Student: A tryptophan stands out among the strand residues at this site on the target, a ubiquitin Mut7-C domain-containing protein from Pseudomonadota. The binder is an antibody Fv, numbered sequentially along each chain.

The target sequence is: MKITFKLFAGLSEFLPAGAVRNAITLEVPESCSLNDLIDQHRIPRDQVHLVLINGTSRQESERDDPILNGGDAVAMWPPVAGG

The starting design is: VH: QVQLVQSGAEVKKPGSSVKVSCKASGGTFSTYLIHWVRQAPGQGLEWMGIIFVEADETYYNQRFKGRVTITADESTSTAYMELSSLRSEDTAVYYCARNILTERYSFYYDVWGQGTLVTVSS VL: DIVMTQTPLSLSVTPGQPASISCRSSQSLVDSYGYNYLHWYLQKPGQSPQLLIYEASNRASGVPDRFSGSGSGTDFTLKISRVEAEDVGVYYCMQGLRLPSTFGQGTKLEIK

Predicted starting complex, target first:
């Protein structure tokens, strides 16, 4: 299935070649989880704090679940300094 | 210290569009999340959408998808919300509100604009 | 969307007496770190909403200590230990865990 994968702030360094404006289209297995995406891009899991799927935020407890569908847009942000 | 100042009240005809501005002062605008929330007369609060200013990423309440456009101009520290195809049901006070990204990414609004009354009448 | 339900919808309180407002969410608002993404706002007559309590129990800057928040998961409470005339307005709970953010219906507090 095809998804749009977006990494923002310091996470953008983990995007593979071919990314444009913080985004890349990926072909992934239908069983691919959020943690699979994170691990495939060598992102430390504790460096991913906010995750949106089509604008809907997802908790860390959902990151191993099979919640991705073809056409989804997945956006990730790292932790920021305390406010 | 941090303030959000919105554009003035507007009277609009059905079928037209409105664009409300929200100017930020006192702080670093690029770090802001700007939410838009509306309140019809005598009613509760309704979330319309958000812009992550630095990322230039927008997300909309599905109820408004296709009619709402949220933008930001970092050079003027100003966010905008445009609502198209106005109907009488769109008569409301429109608020912008600031949310700062923290390590917890909690969406709460610590600074609110003064509100902009938009009246849609024929 | 996460549905937020407030009770009561209206509250009439003698000055100096306590007040309590309940908020219930259709889904848990606590994350794996124990933080609750439930926030309270007050809208005084003719004004914009203002933040009272963030993350269930933390008072926003400038909020008097007679306001307190408690609860976790799906059930939350805002308490005012002694109601004052300036506390009149509509109180809203809001979840900030998932977009779209969603508000309770509001609780109108009046002085009798």
């Amino acid at each position: 299935m095809k998804i749009t994968f977006k990494l923002f702030a310091g996470l953008s360094e983990f995007l593979p070649a071919g990314a444009v404006r913080n985004a890349i289209t990926l072909e992934v297995p239908e069983s691919c989880s959020l943690n699979d995406l994170i691990d495939q891009h060598r992102i430390p899991r504790d460096q991913v704090h906010l995750v949106l799927i089509n604008g809907t935020s997802r908790q860390e407890s959902e990151r191993d679940d099979p919640i991705l569908n073809g056409g989804d847009a997945v956006a990730m942000w790292p932790p920021v300094a305390g406010g | 210290q941090v303030q959000l100042v919105q554009s003035g009240a507007e009277v609009k005809k059905p079928g037209s569009s409105v664009k409300v501005s929200c100017k930020a002062s006192g702080g670093t605008f690029s770090t802001y999340l700007i939410h838009w929330v509306r309140q019809a007369p005598g009613q509760g609060l309704e979330w319309m959408g958000i812009i992550f200013v630095e990322a230039d990423e927008t997300y909309y309440n599905q109820r408004f998808k296709g009619r709402v456009t949220i933008t930001a101009d970092e050079s003027t520290s100003t966010a905008y919300m445009e609502l198209s195809s106005l109907r009488s049901e769109d008569t409301a006070v429109y608020y912008c509100a600031r949310n700062i990204l923290t390590e917890r990414y909690s969406f709460y609004y610590d600074v609110w604009g003064q509100g902009t009354l938009v009246t849609v009448s024929s | 969307d996460i549905v937020m339900t407030q009770t009561p919808l209206s509250l009439s309180v003698t000055p100096g007496q306590p007040a309590s407002i309940s908020c219930r969410s259709s889904q848990s608002l606590v994350d794996s770190y124990g933080y609750n993404y439930l926030h309270w706002y007050l809208q005084k007559p003719g004004q914009s909403p203002q933040l009272l309590i963030y993350e269930a129990s933390n008072r926003a800057s400038g909020v008097p200590d007679r306001f307190s928040g408690s609860g976790s998961g799906t059930d939350f409470t805002l308490k005012i230990s002694r109601v004052e005339a300036e506390d009149v307005g509509v109180y809203y709970c809001m979840q900030g865990l998932r977009l779209p953010s969603t508000f309770g219906q509001g609780t109108k507090l009046e002085i009798k």

How do they meet?

Tutor: That tryptophan, target Trp77, lies against heavy Phe52, Glu57 and Tyr59 from CDR-H2 and heavy Tyr105 from CDR-H3. The light chain meets the target from Ser57 to Glu62. All the structures here, and the binding outcomes judged from them, are computed rather than measured.

Student: In CDR-H3, heavy Glu103 makes a backbone hydrogen bond to target His49. What does Glu103→Asp do to complex formation?

Tutor: It is predicted to leave complex formation about the same, so the starting design remains the current lead. Aspartate keeps the bond, presumably because a backbone contact depends little on side-chain length.

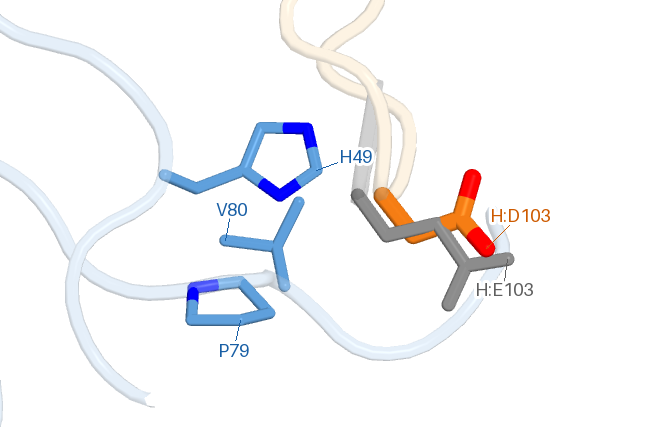
Heavy Glu103→Asp, with the old side chain gray, the new one orange, and target His49, Pro79 and Val80 blue. The close-ups each come from a single predicted structure, whose polar contacts are dashed; only those that persist from model to model count as bonds in the text.

Student: Light Leu97, in CDR-L3, rests against target Gln59 and makes a backbone hydrogen bond to target Ser57. After Leu97→Gln, does the antibody bind more or less avidly?

Tutor: Apparently neither; predicted binding looks unchanged, and leucine stays. Glutamine preserves the backbone bond but loses the packing, which suggests that this contact with Gln59 contributes little.

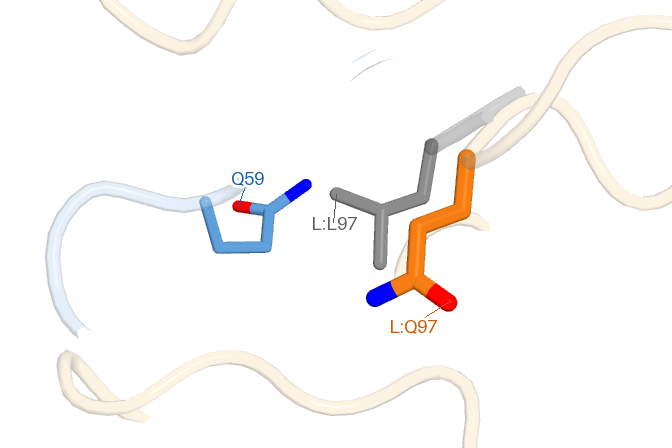
Light Leu97→Gln beside target Gln59.

Student: Heavy Tyr59 lies against target Leu52, Gly55 and Trp77. How does Tyr59→Phe compare with the current lead in affinity?

Tutor: It is predicted to fall far short and is discarded. No reliable binding arrangement emerges, so there are no new contacts to interpret. Phenylalanine lacks only the hydroxyl, which implies that this group matters, although tyrosine's packing contacts don't reveal why.

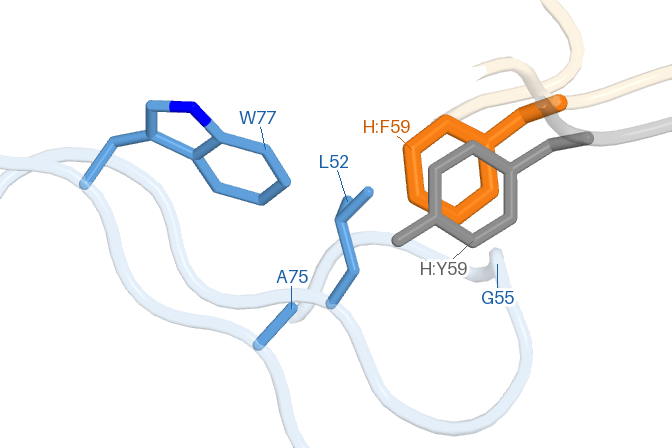
Heavy Tyr59→Phe with target Leu52, Gly55, Ala75 and Trp77.

Student: Heavy Phe52 presses on target Leu50 and Trp77. Is Phe52→Leu a gain, a loss or a wash?

Tutor: A large predicted loss, so phenylalanine stays. The antibody can no longer be placed on the target with confidence. Leucine is also hydrophobic, but it probably cannot cover these strand residues as a broad, flat ring does.

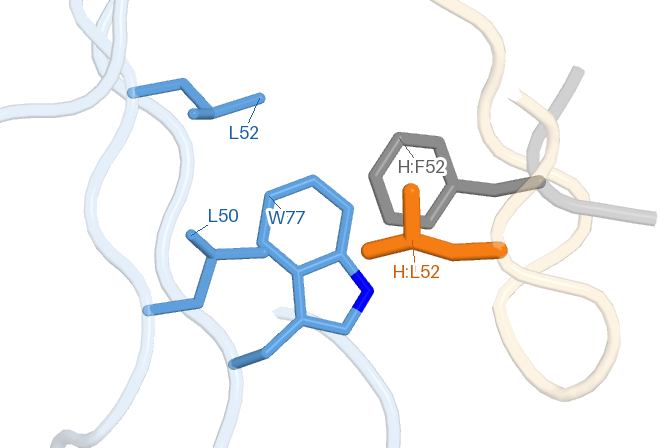
Heavy Phe52→Leu with target Leu50, Leu52 and Trp77.

Student: Heavy Thr102, in CDR-H3, only grazes target Val80. What is the prediction for Thr102→Glu?

Tutor: Complex formation is predicted to be favoured, and this variant becomes the current lead. Glutamate brushes target Val80 and Ala81. Meanwhile heavy Glu103 loses its backbone bond to target His49, and heavy Tyr105 stops packing against target Pro78. These contacts don't explain the improvement.

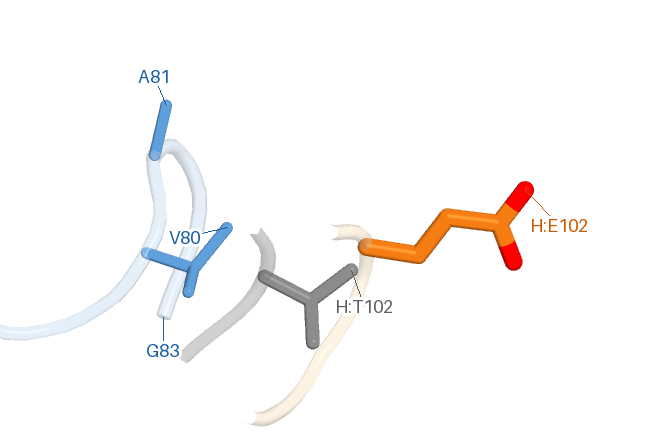
Heavy Thr102→Glu with target Val80, Ala81 and Gly83.

Student: Heavy Tyr105 now nestles against target His49, Leu50, Trp77 and Val80, and hydrogen-bonds to the backbone of Pro78. Does Tyr105→Val bind more or less avidly?

Tutor: Less avidly, the prediction suggests, so it is set aside. Valine still touches His49 and Leu50 and adds a backbone bond to His49, but misses Trp77, Pro78 and Val80. Heavy Leu101 also loses contact with target Val80. Valine seems too short to span both the strands and the adjoining loop.

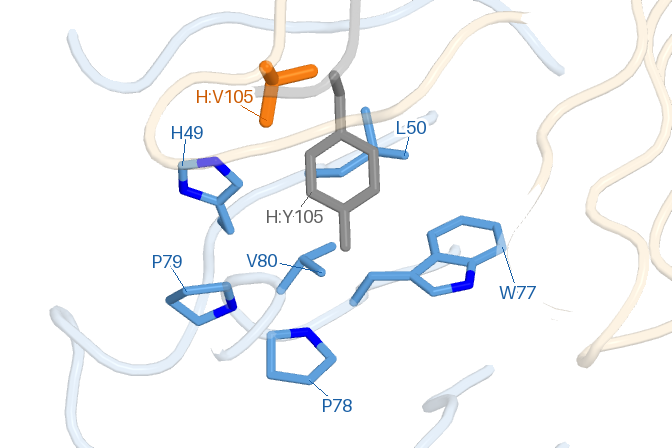
Heavy Tyr105→Val with target His49, Leu50, Trp77, Pro78, Pro79 and Val80.

Student: Starting from that same tyrosine and its strand and loop contacts, how does heavy Tyr105→Lys compare with the current lead?

Tutor: It falls short in predicted affinity and is not kept. Lysine lies along target His49 and forms a salt bridge with target Glu60, but sits near the like charge of target Arg63. Heavy Phe52 picks up target Leu52, and light Tyr33 packs and hydrogen-bonds with Glu60, while heavy Leu101 loses target Val80. The new contacts apparently cannot repay the loss of the ring's packing and the bond to Pro78.

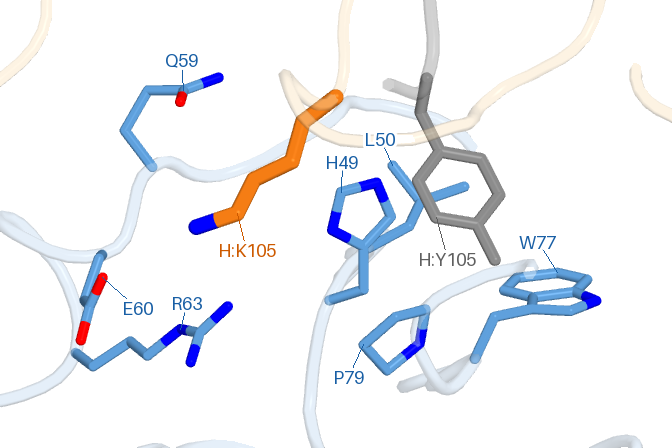
Heavy Tyr105→Lys with target residues including His49, Glu60, Arg63 and Trp77.

Student: Back to heavy Phe52, against target Leu50 and Trp77. Phe52→Asp: gain, loss or wash?

Tutor: Loss, predicted to be large, and the current lead stands. The modelled complex has no dependable arrangement. Aspartate removes the ring, as leucine does, and probably adds the cost of burying a charge against a nonpolar surface.

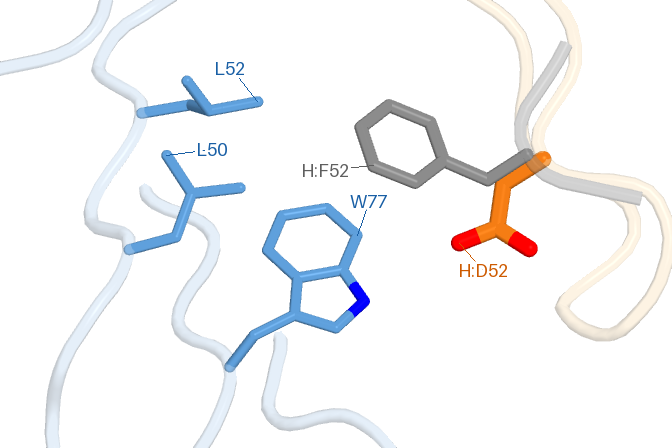
Heavy Phe52→Asp, laid onto the earlier design's pose, with target Leu50, Leu52 and Trp77.

Student: Heavy Glu57 forms a salt bridge with target Lys6 and leans on target Phe8 and Trp77. How should Glu57→Trp affect complex formation?

Tutor: Complex formation is predicted to be strongly disfavoured, so glutamate stays. The variant's placement is too uncertain to assign contacts. Tryptophan cannot pair with the lysine's charge, and it may be too bulky here, even with aromatic neighbours.

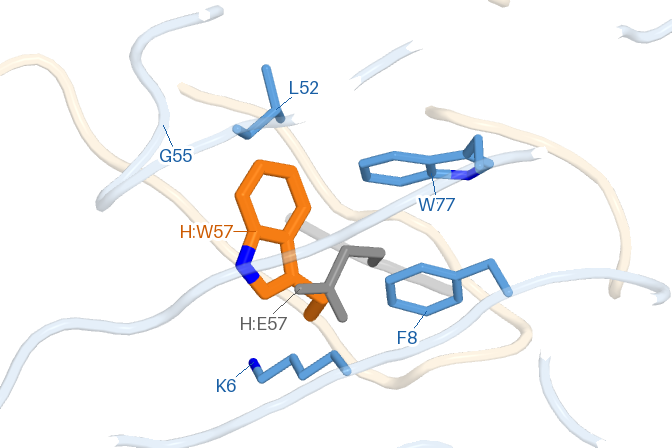
Heavy Glu57→Trp with target Lys6, Phe8, Leu52, Gly55 and Trp77.

Student: Heavy Tyr105 reaches from target His49 and Leu50 across to Trp77, Pro78 and Val80. Is binding more or less avid after Tyr105→Ala?

Tutor: Less avid, as modelled, and tyrosine is retained. Alanine touches only Leu50, and the antibody shifts. Heavy Phe52 gains target Leu52, heavy Ala55 gains target Trp77, and heavy Leu101 trades target Val80 for Leu50. Together with valine and lysine, this suggests that the site rewards tyrosine's combination of reach, ring and hydrogen bonding.

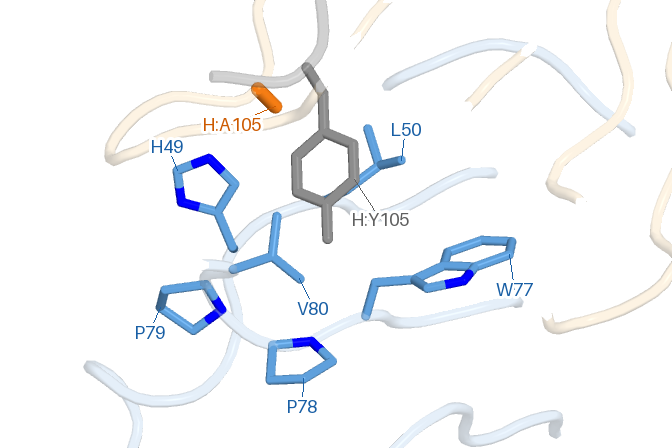
Heavy Tyr105→Ala with target His49, Leu50, Trp77, Pro78, Pro79 and Val80.

Student: Heavy Tyr59 still covers target Leu52, Gly55 and Trp77. How does Tyr59→Leu measure up to the current lead?

Tutor: Its predicted affinity falls far below, so it is dropped. As with phenylalanine, no trustworthy docking emerges. Hydrophobicity alone seems insufficient at this position, since both replacements offer it and both lack tyrosine's hydroxyl.

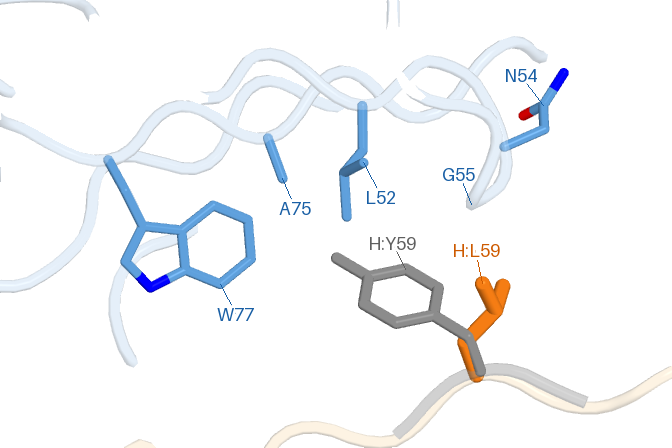
Heavy Tyr59→Leu, laid onto the earlier design's pose, with target Leu52, Asn54, Gly55, Ala75 and Trp77.

Student: Light Arg98, in CDR-L3, makes a salt bridge with target Glu62 and lies close to target Arg58. Is Arg98→Asp a gain, a loss or a wash?

Tutor: A predicted gain, and it joins heavy Glu102 in the current lead. Aspartate gives up the salt bridge and only skims target Ser57. Relief of the repulsion from Arg58 plausibly outweighs the lost pairing, so a salt bridge is best judged alongside the charges around it.

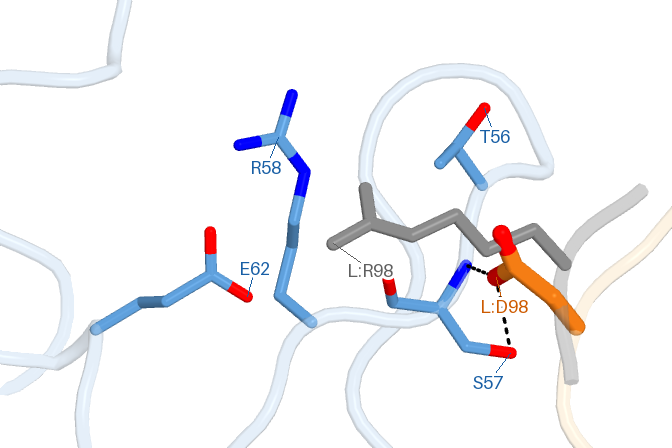
Light Arg98→Asp with target Thr56, Ser57, Arg58 and Glu62.

Student: Heavy Asn99, in CDR-H3, has no consistent contact with the target. What is expected of complex formation in a trial of Asn99→Thr?

Tutor: It is predicted to be strongly disfavoured, and asparagine stays. The variant finds no convincing position on the target, and direct contacts can't explain that. Asparagine may support the shape of CDR-H3 in a way that threonine, branched close to the backbone, cannot.

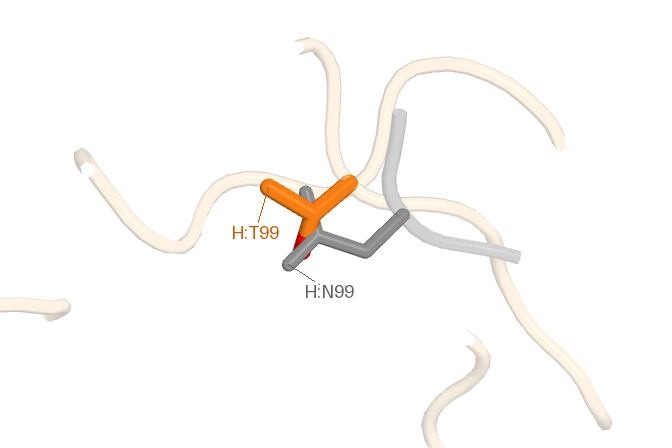
Heavy Asn99→Thr, with no target residue close enough to be drawn.

Student: Light Pro100, in CDR-L3, also lacks a consistent target contact. Does Pro100→Gln bind more or less avidly?

Tutor: Far more avidly, according to the prediction, so it is carried into the current lead. Glutamine makes no lasting target contact either. Heavy Phe107 gains packing against target Leu50, while light Leu97 loses its backbone bond to target Ser57. Removing proline's backbone constraint may let the loops settle better, though that is only an inference.

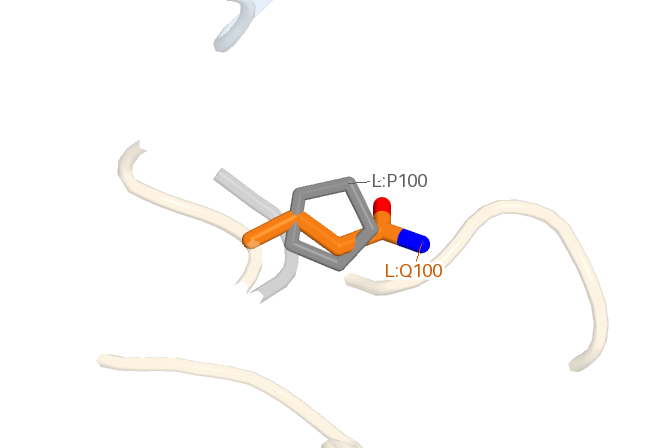
Light Pro100→Gln, with no target residue near enough to appear.

Student: Heavy Arg104, in CDR-H3, just brushes target Val80. How does Arg104→His compare with the current lead?

Tutor: It falls far short in predicted affinity, so arginine stays. Histidine has no stable target contact, although light Tyr33 gains a hydrogen bond to target Glu60 and light Leu97 regains its backbone bond to target Ser57. The contacts don't account for so large a drop; perhaps arginine helps organise its own loop.

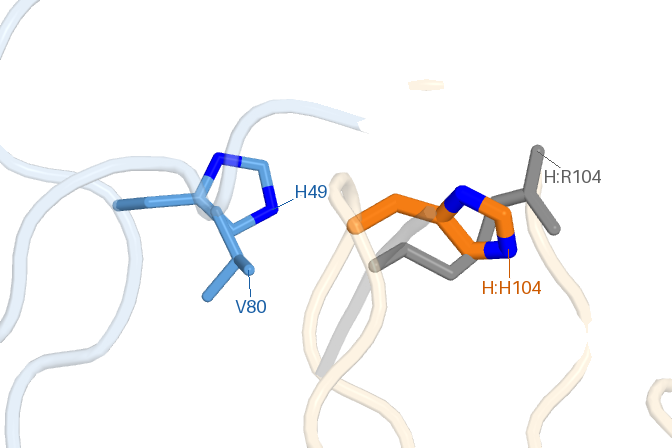
Heavy Arg104→His with target His49 and Val80.

Student: In the current lead, light Asp98 hydrogen-bonds to the backbone and side chain of target Ser57. Asp98→Glu: gain, loss or wash?

Tutor: A predicted wash, so aspartate stays. Glutamate keeps the bond to the serine's side chain but not to its backbone, and heavy Phe52 loses its packing against target Leu50. Either acid avoids arginine's repulsion from target Arg58, so charge may matter more than length here.

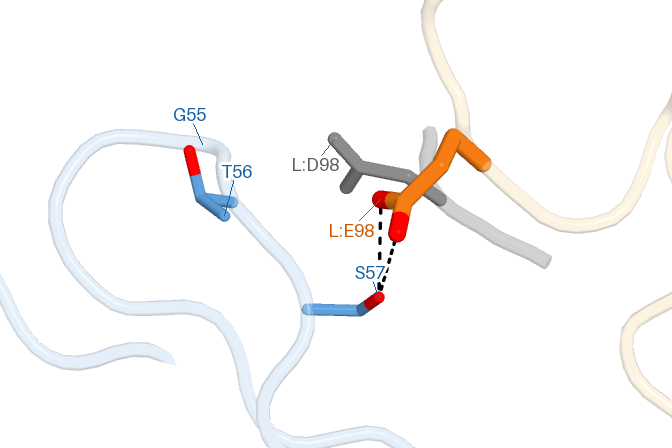
Light Asp98→Glu with target Gly55, Thr56 and Ser57.

Student: Which design comes out best overall?

Tutor: The one carrying heavy Thr102→Glu/light Arg98→Asp/light Pro100→Gln. It is predicted to bind far better than the starting design, and its interface is modelled with confidence.

Its sequence is: VH: QVQLVQSGAEVKKPGSSVKVSCKASGGTFSTYLIHWVRQAPGQGLEWMGIIFVEADETYYNQRFKGRVTITADESTSTAYMELSSLRSEDTAVYYCARNILEERYSFYYDVWGQGTLVTVSS VL: DIVMTQTPLSLSVTPGQPASISCRSSQSLVDSYGYNYLHWYLQKPGQSPQLLIYEASNRASGVPDRFSGSGSGTDFTLKISRVEAEDVGVYYCMQGLDLQSTFGQGTKLEIK

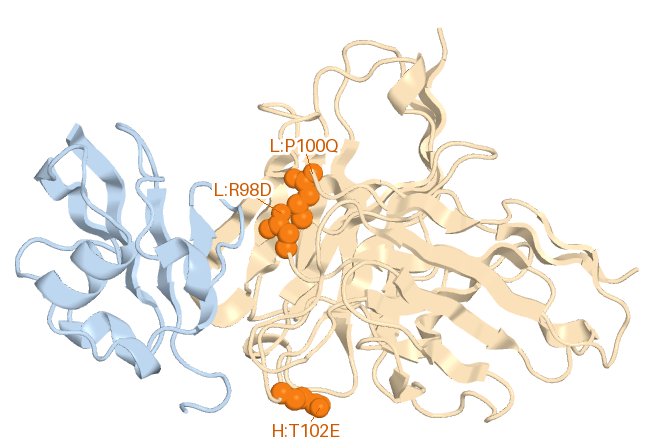
The whole final complex, with the target pale blue, the binder pale orange, and side chains that differ from the start as orange spheres.

Student: What does this target want from a binder, then?

Tutor: The predictions favour aromatic side chains around target Trp77: heavy Phe52 against Leu50, heavy Tyr59 against Leu52 and Gly55, and heavy Tyr105 reaching from His49 to the backbone of Pro78. Beside them, they favour acidic heavy Glu57 paired with target Lys6. Heavy Ala55, Leu101 and Phe107 add nonpolar contacts with target Phe8, Val80 and Leu50 respectively, though no trial replaces them.

On the light chain, they favour an acid at position 98 beside target Ser57, while light Leu99 touches target Leu52 and makes a backbone bond to that serine. Glutamate at heavy 102 and glutamine at light 100 are also preferred, for less evident reasons.

They argue against trading the aromatic rings for aliphatic or charged side chains, removing the hydroxyl of heavy Tyr59, putting tryptophan at heavy 57, or keeping a positive charge near target Arg58. They also favour retaining heavy Asn99 and Arg104, however little those residues touch the target.